Designing a nanobody against a cupin domain protein

The target is an (S)-ureidoglycine aminohydrolase cupin domain-containing protein from Micrococcaceae.

Target sequence: MTDSHKPQALLVDANTFGLDSTAVESSQQLGSVQTSSGFYAVGELDETEVGIWEMSIGAIKDLESDEFFVVLSGAGIVEILPVDGFRSQHLELFPGALIRLHAGMHTAWRVTRKIRKVYLSR

Starting nanobody, numbered sequentially along its chain: EVQLVESGGGLVQPGGSLRLSCAASGFTFDRYVMSWVRQAPGKGLEWIGRIFPGGSASYNPSLKSLVTISRDNSKNTLYLQMNSLRAEDTATYYCAREGELRFGRDYWGQGTTVTVSS

Predicted starting complex, target first:
Amino acid sequence: MTDSHKPQALLVDANTFGLDSTAVESSQQLGSVQTSSGFYAVGELDETEVGIWEMSIGAIKDLESDEFFVVLSGAGIVEILPVDGFRSQHLELFPGALIRLHAGMHTAWRVTRKIRKVYLSR
Amino acid sequence: EVQLVESGGGLVQPGGSLRLSCAASGFTFDRYVMSWVRQAPGKGLEWIGRIFPGGSASYNPSLKSLVTISRDNSKNTLYLQMNSLRAEDTATYYCAREGELRFGRDYWGQGTTVTVSS
């Protein structure tokens, strides 16, 4: 039987942790560039998943959950589409950008340098 | 190719305990959230719980007192410990790999059948 002590602290280098990237589904692709993405679910805090995500150069559309994220590296724009009661927004992605997305938002991501972000999502 | 193979099912008496195993191959096991799901005869799928790469787990509240999920990343193996089994725990038990949170489980094993019978 293993020693059932209090939980240990966790350290992950979010800047450099290698992710397994795969091609984004064709139904999500925008434009002609084959975009890939990857993620790593680090853990959870009170039902909020904390993880690392990356997206290669290109454009995709997506349907969001409730999320905060901070961009660690890369460049691009995430557009919030004016559907289902949400207003149109254009949010710049840059190192240190901290963004809140709400469940049900339809988005378009247009990445010009590979994006890496830490996300907190439900 | 991603493969998940469950084992350890069988016939067990009420009140008994059973440990199921899931052998994983074809992917970097220690990078993925893994889950257990079961399906009783004539019923829909019931989520049991999931376990993160670092070993922390979360559970279906209705099953939390009955099950423990663990993993051995060095052996690419996922485990489900079940205790105090009842007839209603009779089901096929599946292990699955989780994709991005909103997309759920992307690869499933064939399942292993547990029968709890007096």
């Amino acid at each position: 039987m293993t020693d059932s002590h209090k939980p240990q602290a966790l350290l992950v280098d979010a800047n450099t942790f290698g992710l397994d990237s795969t091609a984004v589904e064709s139904s999500q692709q925008l434009g002609s560039v084959q975009t890939s993405s990857g993620f790593y679910a680090v853990g959870e805090l009170d039902e909020t998943e904390v993880g690392i995500w990356e997206m290669s150069i290109g454009a995709i559309k997506d349907l969001e959950s409730d999320e905060f994220f901070v961009v660690l590296s890369g460049a691009g724009i995430v557009e919030i589409l004016p559907v289902d009661g949400f207003r149109s927004q254009h949010l710049e992605l840059f190192p240190g950008a901290l963004i809140r997305l709400h469940a049900g938002m339809h988005t378009a991501w247009r990445v010009t340098r590979k994006i890496r972000k830490v996300y907190l999502s439900r | 190719e991603v493969q998940l193979v469950e084992s350890g099912g069988g016939l067990v008496q009420p009140g008994g305990s059973l440990r199921l195993s899931c052998a994983a191959s074809g992917f970097t096991f220690d990078r993925y959230v893994m889950s257990w799901v079961r399906q009783a005869p004539g019923k829909g799928l019931e989520w049991i719980g999931r376990i993160f790469p670092g070993g922390s787990a979360s559970y279906n509240p209705s099953l939390k007192s009955l099950v423990t999920i663990s993993r051995d990343n060095s052996k690419n193996t996922l485990y489900l410990q079940m205790n105090s089994l009842r007839a209603e725990d009779t089901a096929t038990y599946y292990c699955a790999r989780e994709g991005e949170l909103r997309f759920g489980r992307d690869y499933w094993g064939q399942g292993t059948t547990v029968t709890v019978s007096s």

However plausible they look, the structures and binding effects described here are computed predictions, not measurements.

Design 1. What does R102A, in CDR3, do to the starting nanobody, our first template?

Result: It is predicted to impair binding severely. The binder's Arg102 forms a salt bridge with the target's Asp62, and with alanine there the nanobody has no reliable placement. The starting interface appears to depend on that charge pair.

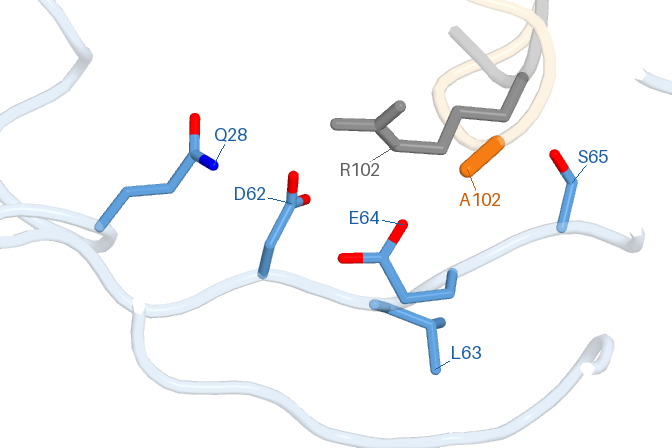
R102A is shown near target Gln28 and Asp62 to Ser65, with the old side chain gray, the new one orange and target residues blue. These views use one predicted model apiece and draw its polar contacts as dashes; only those that persist from model to model count as bonds in the text.

Design 2. How does the template respond to R31I+P53T+L101I, one substitution in each CDR?

Result: The combination is predicted to destabilize the complex greatly. In the template, Arg31 lies against the target's Phe17 and Tyr40 and hydrogen-bonds to its Gly18 backbone. Binder Pro53 also meets Tyr40, while binder Leu101 rests on target Glu49, Ser121 and Arg122. The variant has no dependable binding geometry, and no single substitution can be blamed.

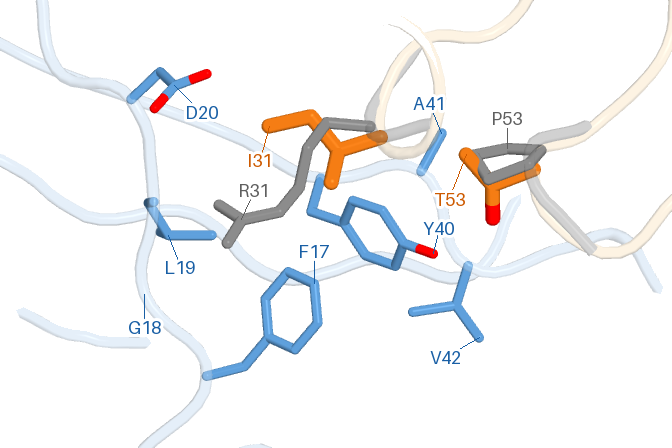
R31I and P53T are laid onto the earlier design's pose, near target Phe17, Gly18 and Tyr40.

Design 3. What follows from R31N+E98D+G99L, in CDR1 and CDR3?

Result: These substitutions are predicted to impair binding sharply. Binder Glu98 and Gly99 only graze the target's Phe39, so Arg31 has the most contacts to lose. Asparagine may be too short to replace it, or leucine may crowd the loop, but the variant's position is too uncertain to tell.

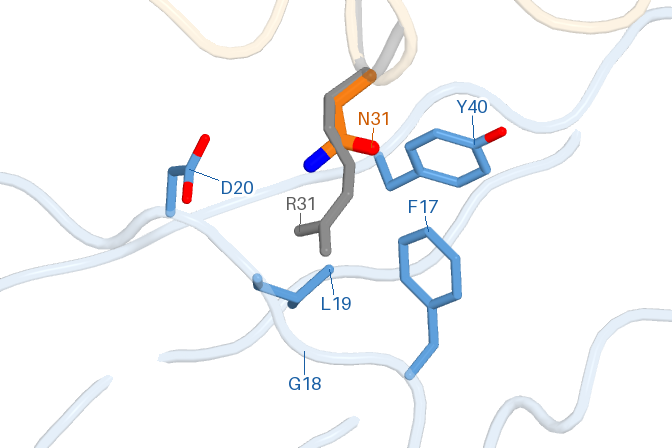
R31N is overlaid on the earlier design's pose, beside target Phe17 to Asp20 and Tyr40.

Design 4. What happens with V33P+E98R, in CDR1 and CDR3?

Result: The pair is predicted to stabilize the complex, and this design becomes the template. Where Val33 hardly reaches the target's Ala41, Pro33 packs against both Ala41 and Phe39. Arg98 lies along target Phe39, forms a salt bridge with Glu49 and hydrogen-bonds to Tyr119. A positive side chain plausibly suits this acidic neighborhood better than glutamate, though the two substitutions share the credit.

Other contacts shift too. Binder Tyr32 gains target Phe39, binder Leu101 trades target Glu49 and Arg122 for the more hydrophobic Val24 and Trp53, and binder Arg102 gives up its salt bridge to Asp62.

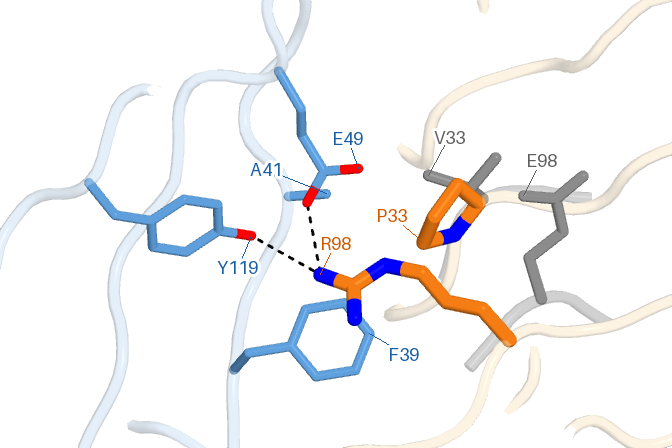
E98R and V33P appear with target Phe39, Ala41, Glu49 and Tyr119.

Design 5. What is the effect of G104P in CDR3?

Result: Proline is predicted to impair binding, so the template stays. Either residue only brushes the target's Gln28, and binder Arg98 gains packing against target Glu49. These contacts do not explain the decline.

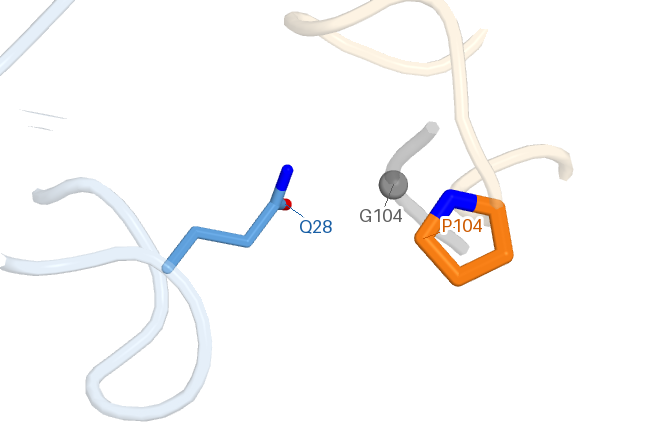
G104P is shown beside target Gln28.

Design 6. How does G54N+R102A+D106Y, spanning CDR2 and CDR3, fare?

Result: It is predicted to improve binding, and all three substitutions enter the template. Arg102, which by now hydrogen-bonds to the target's Ser121, gives way to an alanine that packs against target Glu64 and makes a backbone hydrogen bond with Asp62. Binder Glu100 adds contact with target Ser37 and a backbone hydrogen bond with Trp53. Positions 54 and 106 make no lasting target contact before or after, though they may act indirectly.

Unlike in design 1, R102A has no salt bridge to break here, which may be why a small residue now fits.

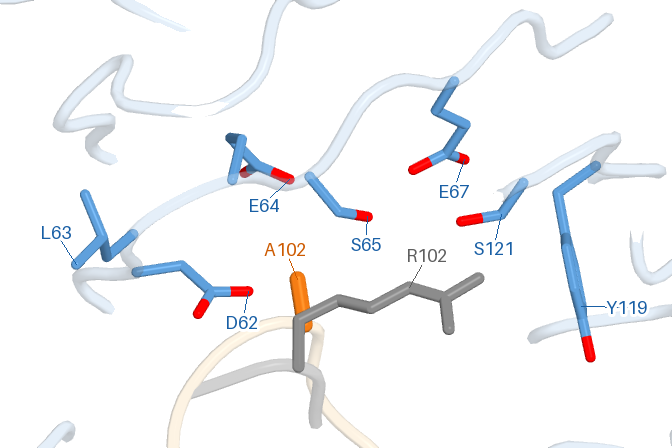
R102A is shown among target residues including Asp62, Glu64 and Ser121.

Design 7. What does L101G do in CDR3?

Result: A large destabilization of the complex is predicted. The template's Leu101 nestles among target Val24, Gln28, Trp53 and Ile60, whereas glycine holds none of them. Binder Glu100 also loses its Ser37 and Trp53 contacts, and Ala102 loses Glu64. Leucine probably anchors this stretch of loop in a mostly hydrophobic patch.

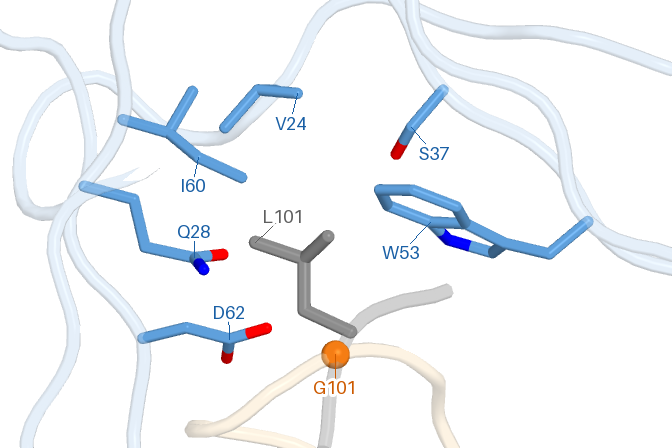
L101G appears with target Val24, Gln28, Ser37, Trp53, Ile60 and Asp62.

Design 8. What comes of P33V+R98A, in CDR1 and CDR3?

Result: Together they are predicted to impair binding greatly. Valine keeps only a glancing contact with the target's Ala41. Alanine scarcely reaches target Phe39 and cannot reproduce arginine's bonds to Glu49 and Tyr119. Binder Glu100 and Ala102 lose contacts too, suggesting that the disturbance spreads along CDR3.

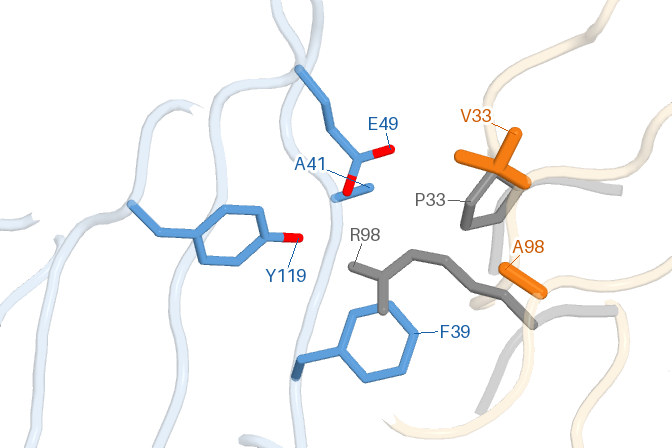
R98A and P33V are drawn with target Phe39, Ala41, Glu49 and Tyr119.

Design 9. How does T28P+P33A+A102E, in the same two loops, affect the complex?

Result: It is predicted to destabilize it markedly. Pro28 lacks the hydrogen bond that Thr28 makes to target Asp20, and Ala33 only skims target Ala41 and Glu49. Glu102 keeps the backbone bond to Asp62 but loses the packing against Glu64, and its charge may be unwelcome among these target acids.

Binder Arg98 exchanges target Phe39 and Tyr119 for a hydrogen bond to Ser121. New contacts from binder Arg31 and Pro53 to Ala41 apparently do not compensate.

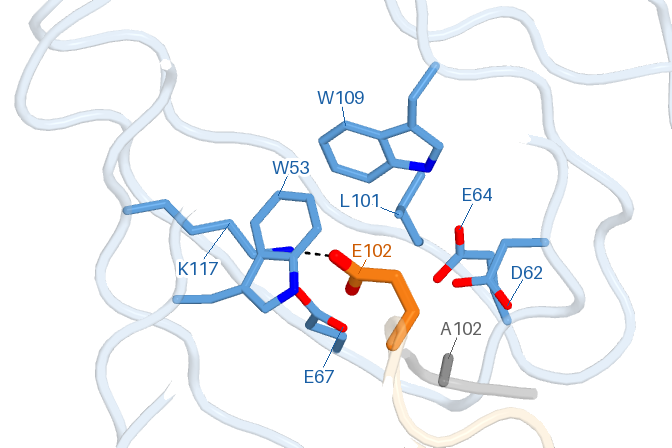
A102E is shown with target residues including Trp53, Asp62, Glu64 and Glu67.

Design 10. And what about P33A+A102L?

Result: This pair is predicted to impair binding heavily. Ala33 makes little contact with the target's Ala41, and Leu102 sits only loosely by target Asp62, Leu63, Glu67 and Ser121. Binder positions 102 and 103 both lose their backbone hydrogen bonds with Asp62. Leucine's bulk may displace the loop, although its effect cannot be separated from that of P33A.

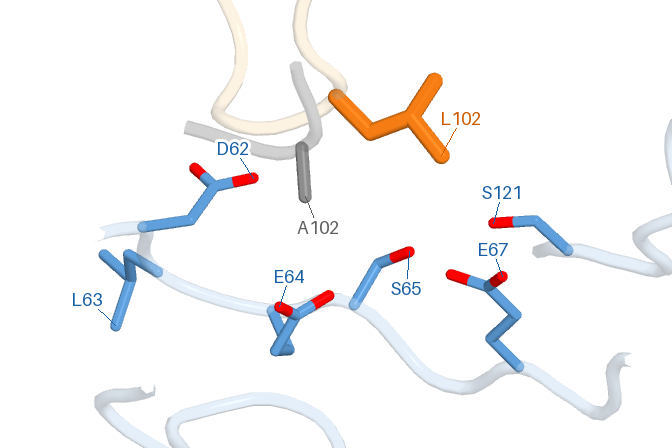
A102L appears beside target Asp62 to Ser65, Glu67 and Ser121.

Design 11. What happens when the template takes P33A+R98I?

Result: The complex is predicted to be strongly destabilized, and no convincing bound arrangement emerges. Isoleucine is hydrophobic but offers neither a charge for the target's Glu49 nor a side-chain hydrogen bond for its Tyr119. Losing proline's fit against target Ala41 may add to the cost.

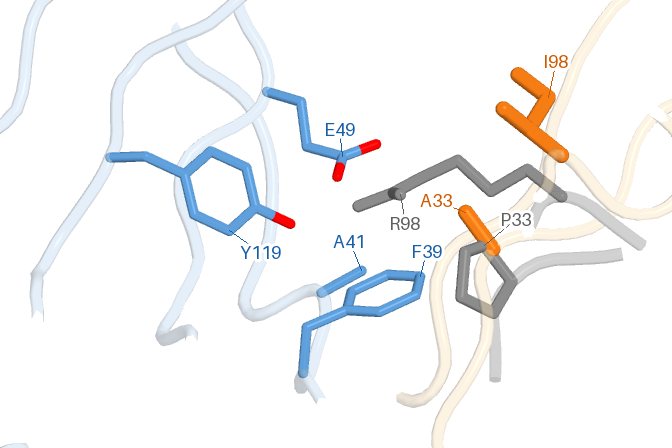
R98I and P33A are shown near target Phe39, Ala41, Glu49 and Tyr119.

Design 12. What does R98E do on its own?

Result: The charge reversal is predicted to impair binding severely. It puts a carboxylate close to the target's Glu49, so repulsion likely replaces the salt bridge. Binder Pro33 gains target Phe39, but the binder's Arg50, Leu101 and Ala102 lose their contacts with Glu44, Trp53 and Glu64, respectively. This single substitution shows that position 98 matters in its own right.

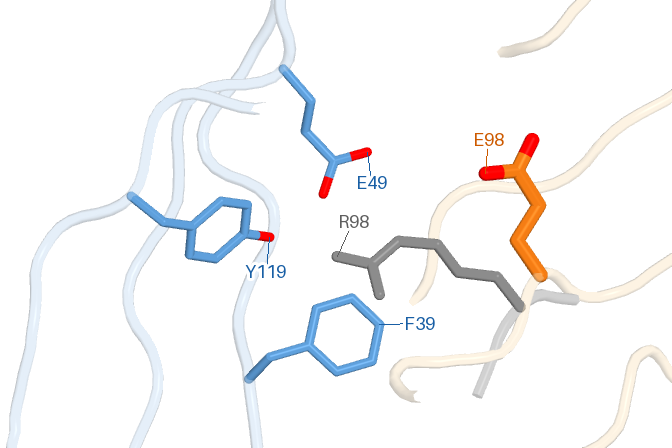
R98E is drawn with target Phe39, Glu49 and Tyr119.

Design 13. How does N54Q+R97Y+L101F, in CDR2 and CDR3, compare with the template?

Result: It is predicted to destabilize the complex substantially. Gln54 gains packing against the target's Leu10 and a hydrogen bond to its Tyr40, while Tyr97 loses arginine's faint contact with target Phe39. Phe101 leaves leucine's hydrophobic patch for target Ser121, and binder Arg98 loses its hold on Phe39, Glu49 and Tyr119. The phenyl ring may fit the patch poorly, though R97Y could also reshape the loop.

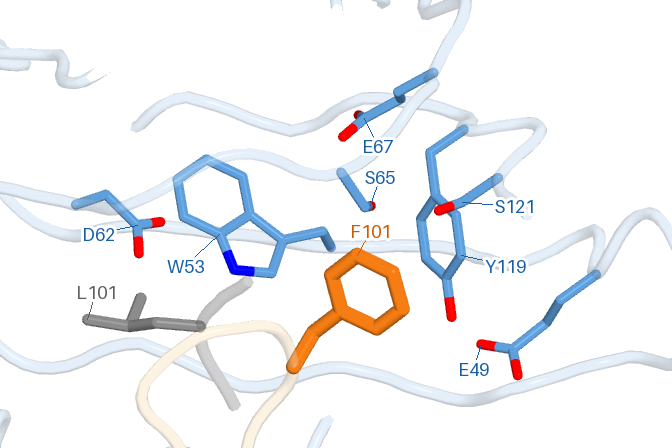
L101F is shown among target residues including Glu49, Trp53, Tyr119 and Ser121.

Design 14. What is the outcome of L101H alone?

Result: Histidine is predicted to impair binding greatly. It finds no persistent target contact, binder Glu100 loses target Ser37 and Trp53, and Ala102 loses its backbone bond to Asp62. Taken with glycine and phenylalanine, this suggests that the patch selects for both leucine's shape and its nonpolar character.

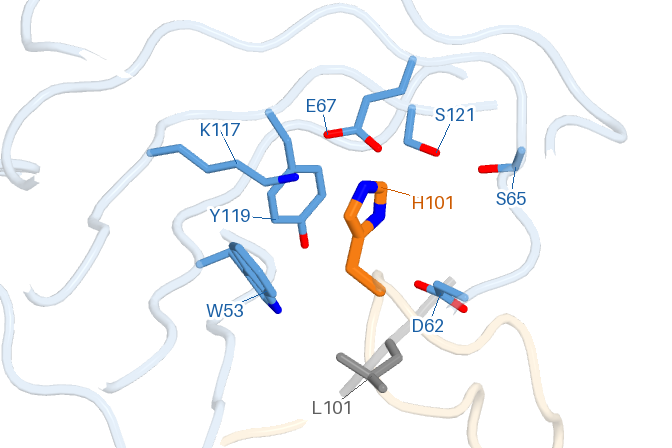
L101H appears with target residues including Trp53, Asp62, Tyr119 and Ser121.

Design 15. What does R31K+R98E+A102L, in CDR1 and CDR3, bring?

Result: The set is predicted to destabilize the complex severely, leaving the nanobody's placement unresolved. Lysine keeps the charge of Arg31 but may not reproduce its packing against target Phe17 and Tyr40, its hydrogen bond to Gly18 and its salt bridge with Asp20. However, R98E is already costly alone, so little can be concluded about the other two.

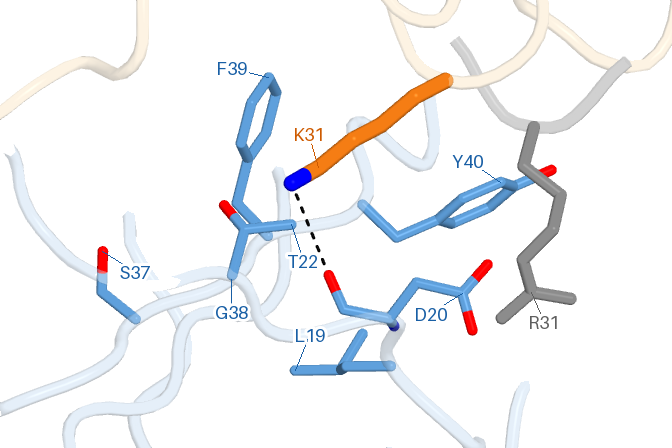
R31K is shown near target residues including Asp20, Phe39 and Tyr40.

Design 16. How does the template take R50K+R97W+F103L, in CDR2 and CDR3?

Result: Binding is predicted to be greatly impaired. The template's Arg50 forms salt bridges with target Glu44 and Glu49, its Phe103 packs against target Leu63 and makes backbone hydrogen bonds with Asp62 and Leu63, and its Arg97 just grazes Phe39. Lysine may bridge two acids less well than arginine, but without a trustworthy structure for the variant the cause remains open.

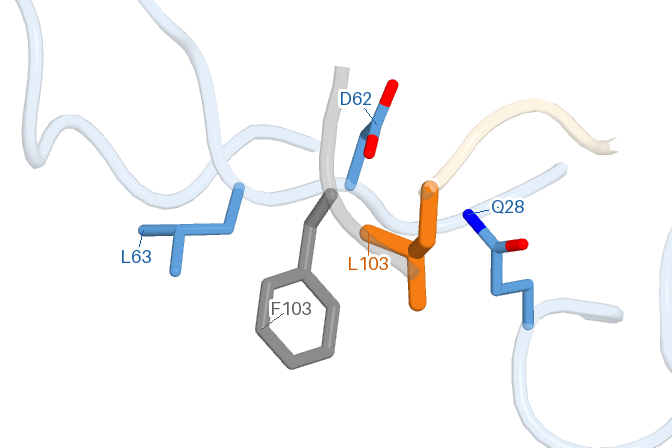
F103L is drawn with target Gln28, Asp62 and Leu63.

Design 17. What is the effect of G104P on the current template?

Result: It is predicted to improve binding and is carried forward. Position 104 still only brushes the target's Gln28. Binder Arg105 gains a hydrogen bond to the backbone of target Arg122, while Leu101 loses its packing against Gln28. Proline restricts the backbone and may favor a loop shape that suits this template but not the one in design 5, which lacks G54N+R102A+D106Y.

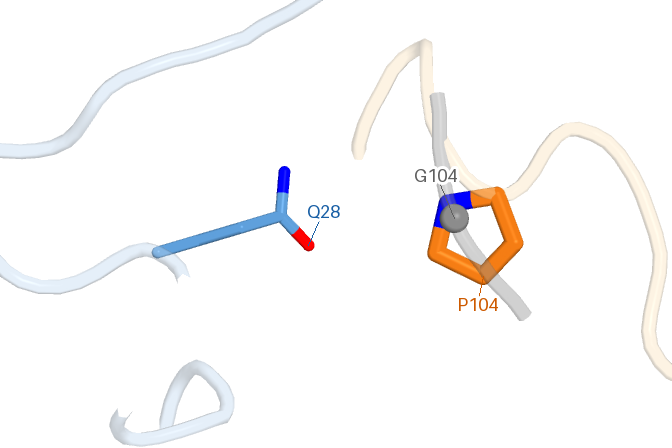
G104P appears next to target Gln28.

The best design overall is design 17, which carries V33P+G54N+E98R+R102A+G104P+D106Y and is predicted to improve binding greatly over the start, with a confidently modelled interface.

Final sequence: EVQLVESGGGLVQPGGSLRLSCAASGFTFDRYPMSWVRQAPGKGLEWIGRIFPNGSASYNPSLKSLVTISRDNSKNTLYLQMNSLRAEDTATYYCARRGELAFPRYYWGQGTTVTVSS

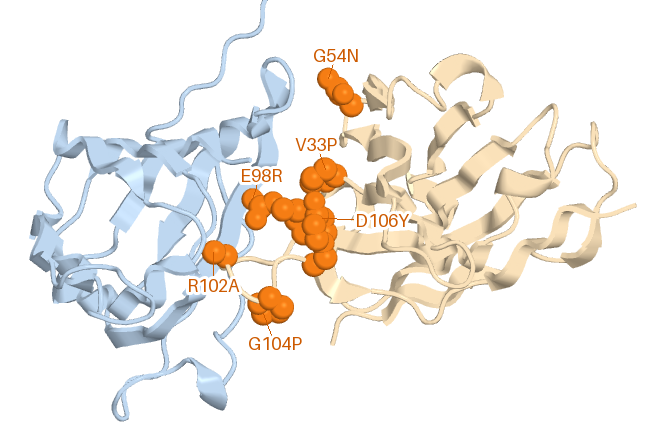
The whole final complex is shown with the target pale blue, the binder pale orange and the side chains that differ from the start as orange spheres.

Against this target, the predictions favor positive charge facing Glu44 and Glu49. The binder's Arg50 pairs with both, and its Arg98 combines a Glu49 salt bridge with contacts to Phe39 and Tyr119. Binder Arg31 serves another target acid, Asp20. Along the target strand from Phe39 to Glu44, the packing comes from rings: the binder's Tyr32, Pro33, Phe52 and Pro53, none of them tested singly.

In CDR3, the predictions favor leucine at 101 against target Val24, Trp53 and Ile60, with Glu100 beside it on Ser37 and Phe39. Once Pro33 and Arg98 are present, they favor a small alanine at 102, which joins Phe103 in backbone hydrogen bonding to target Asp62. They disfavor an acid at 98 and glycine or histidine at 101. Less certainly, since these come in combinations, they disfavor replacing Pro33, neutralizing Arg98, phenylalanine at 101, and leucine or glutamate at 102. Ala102 and Pro104 are each unfavorable in an earlier template, so a substitution is best judged together with the loop around it.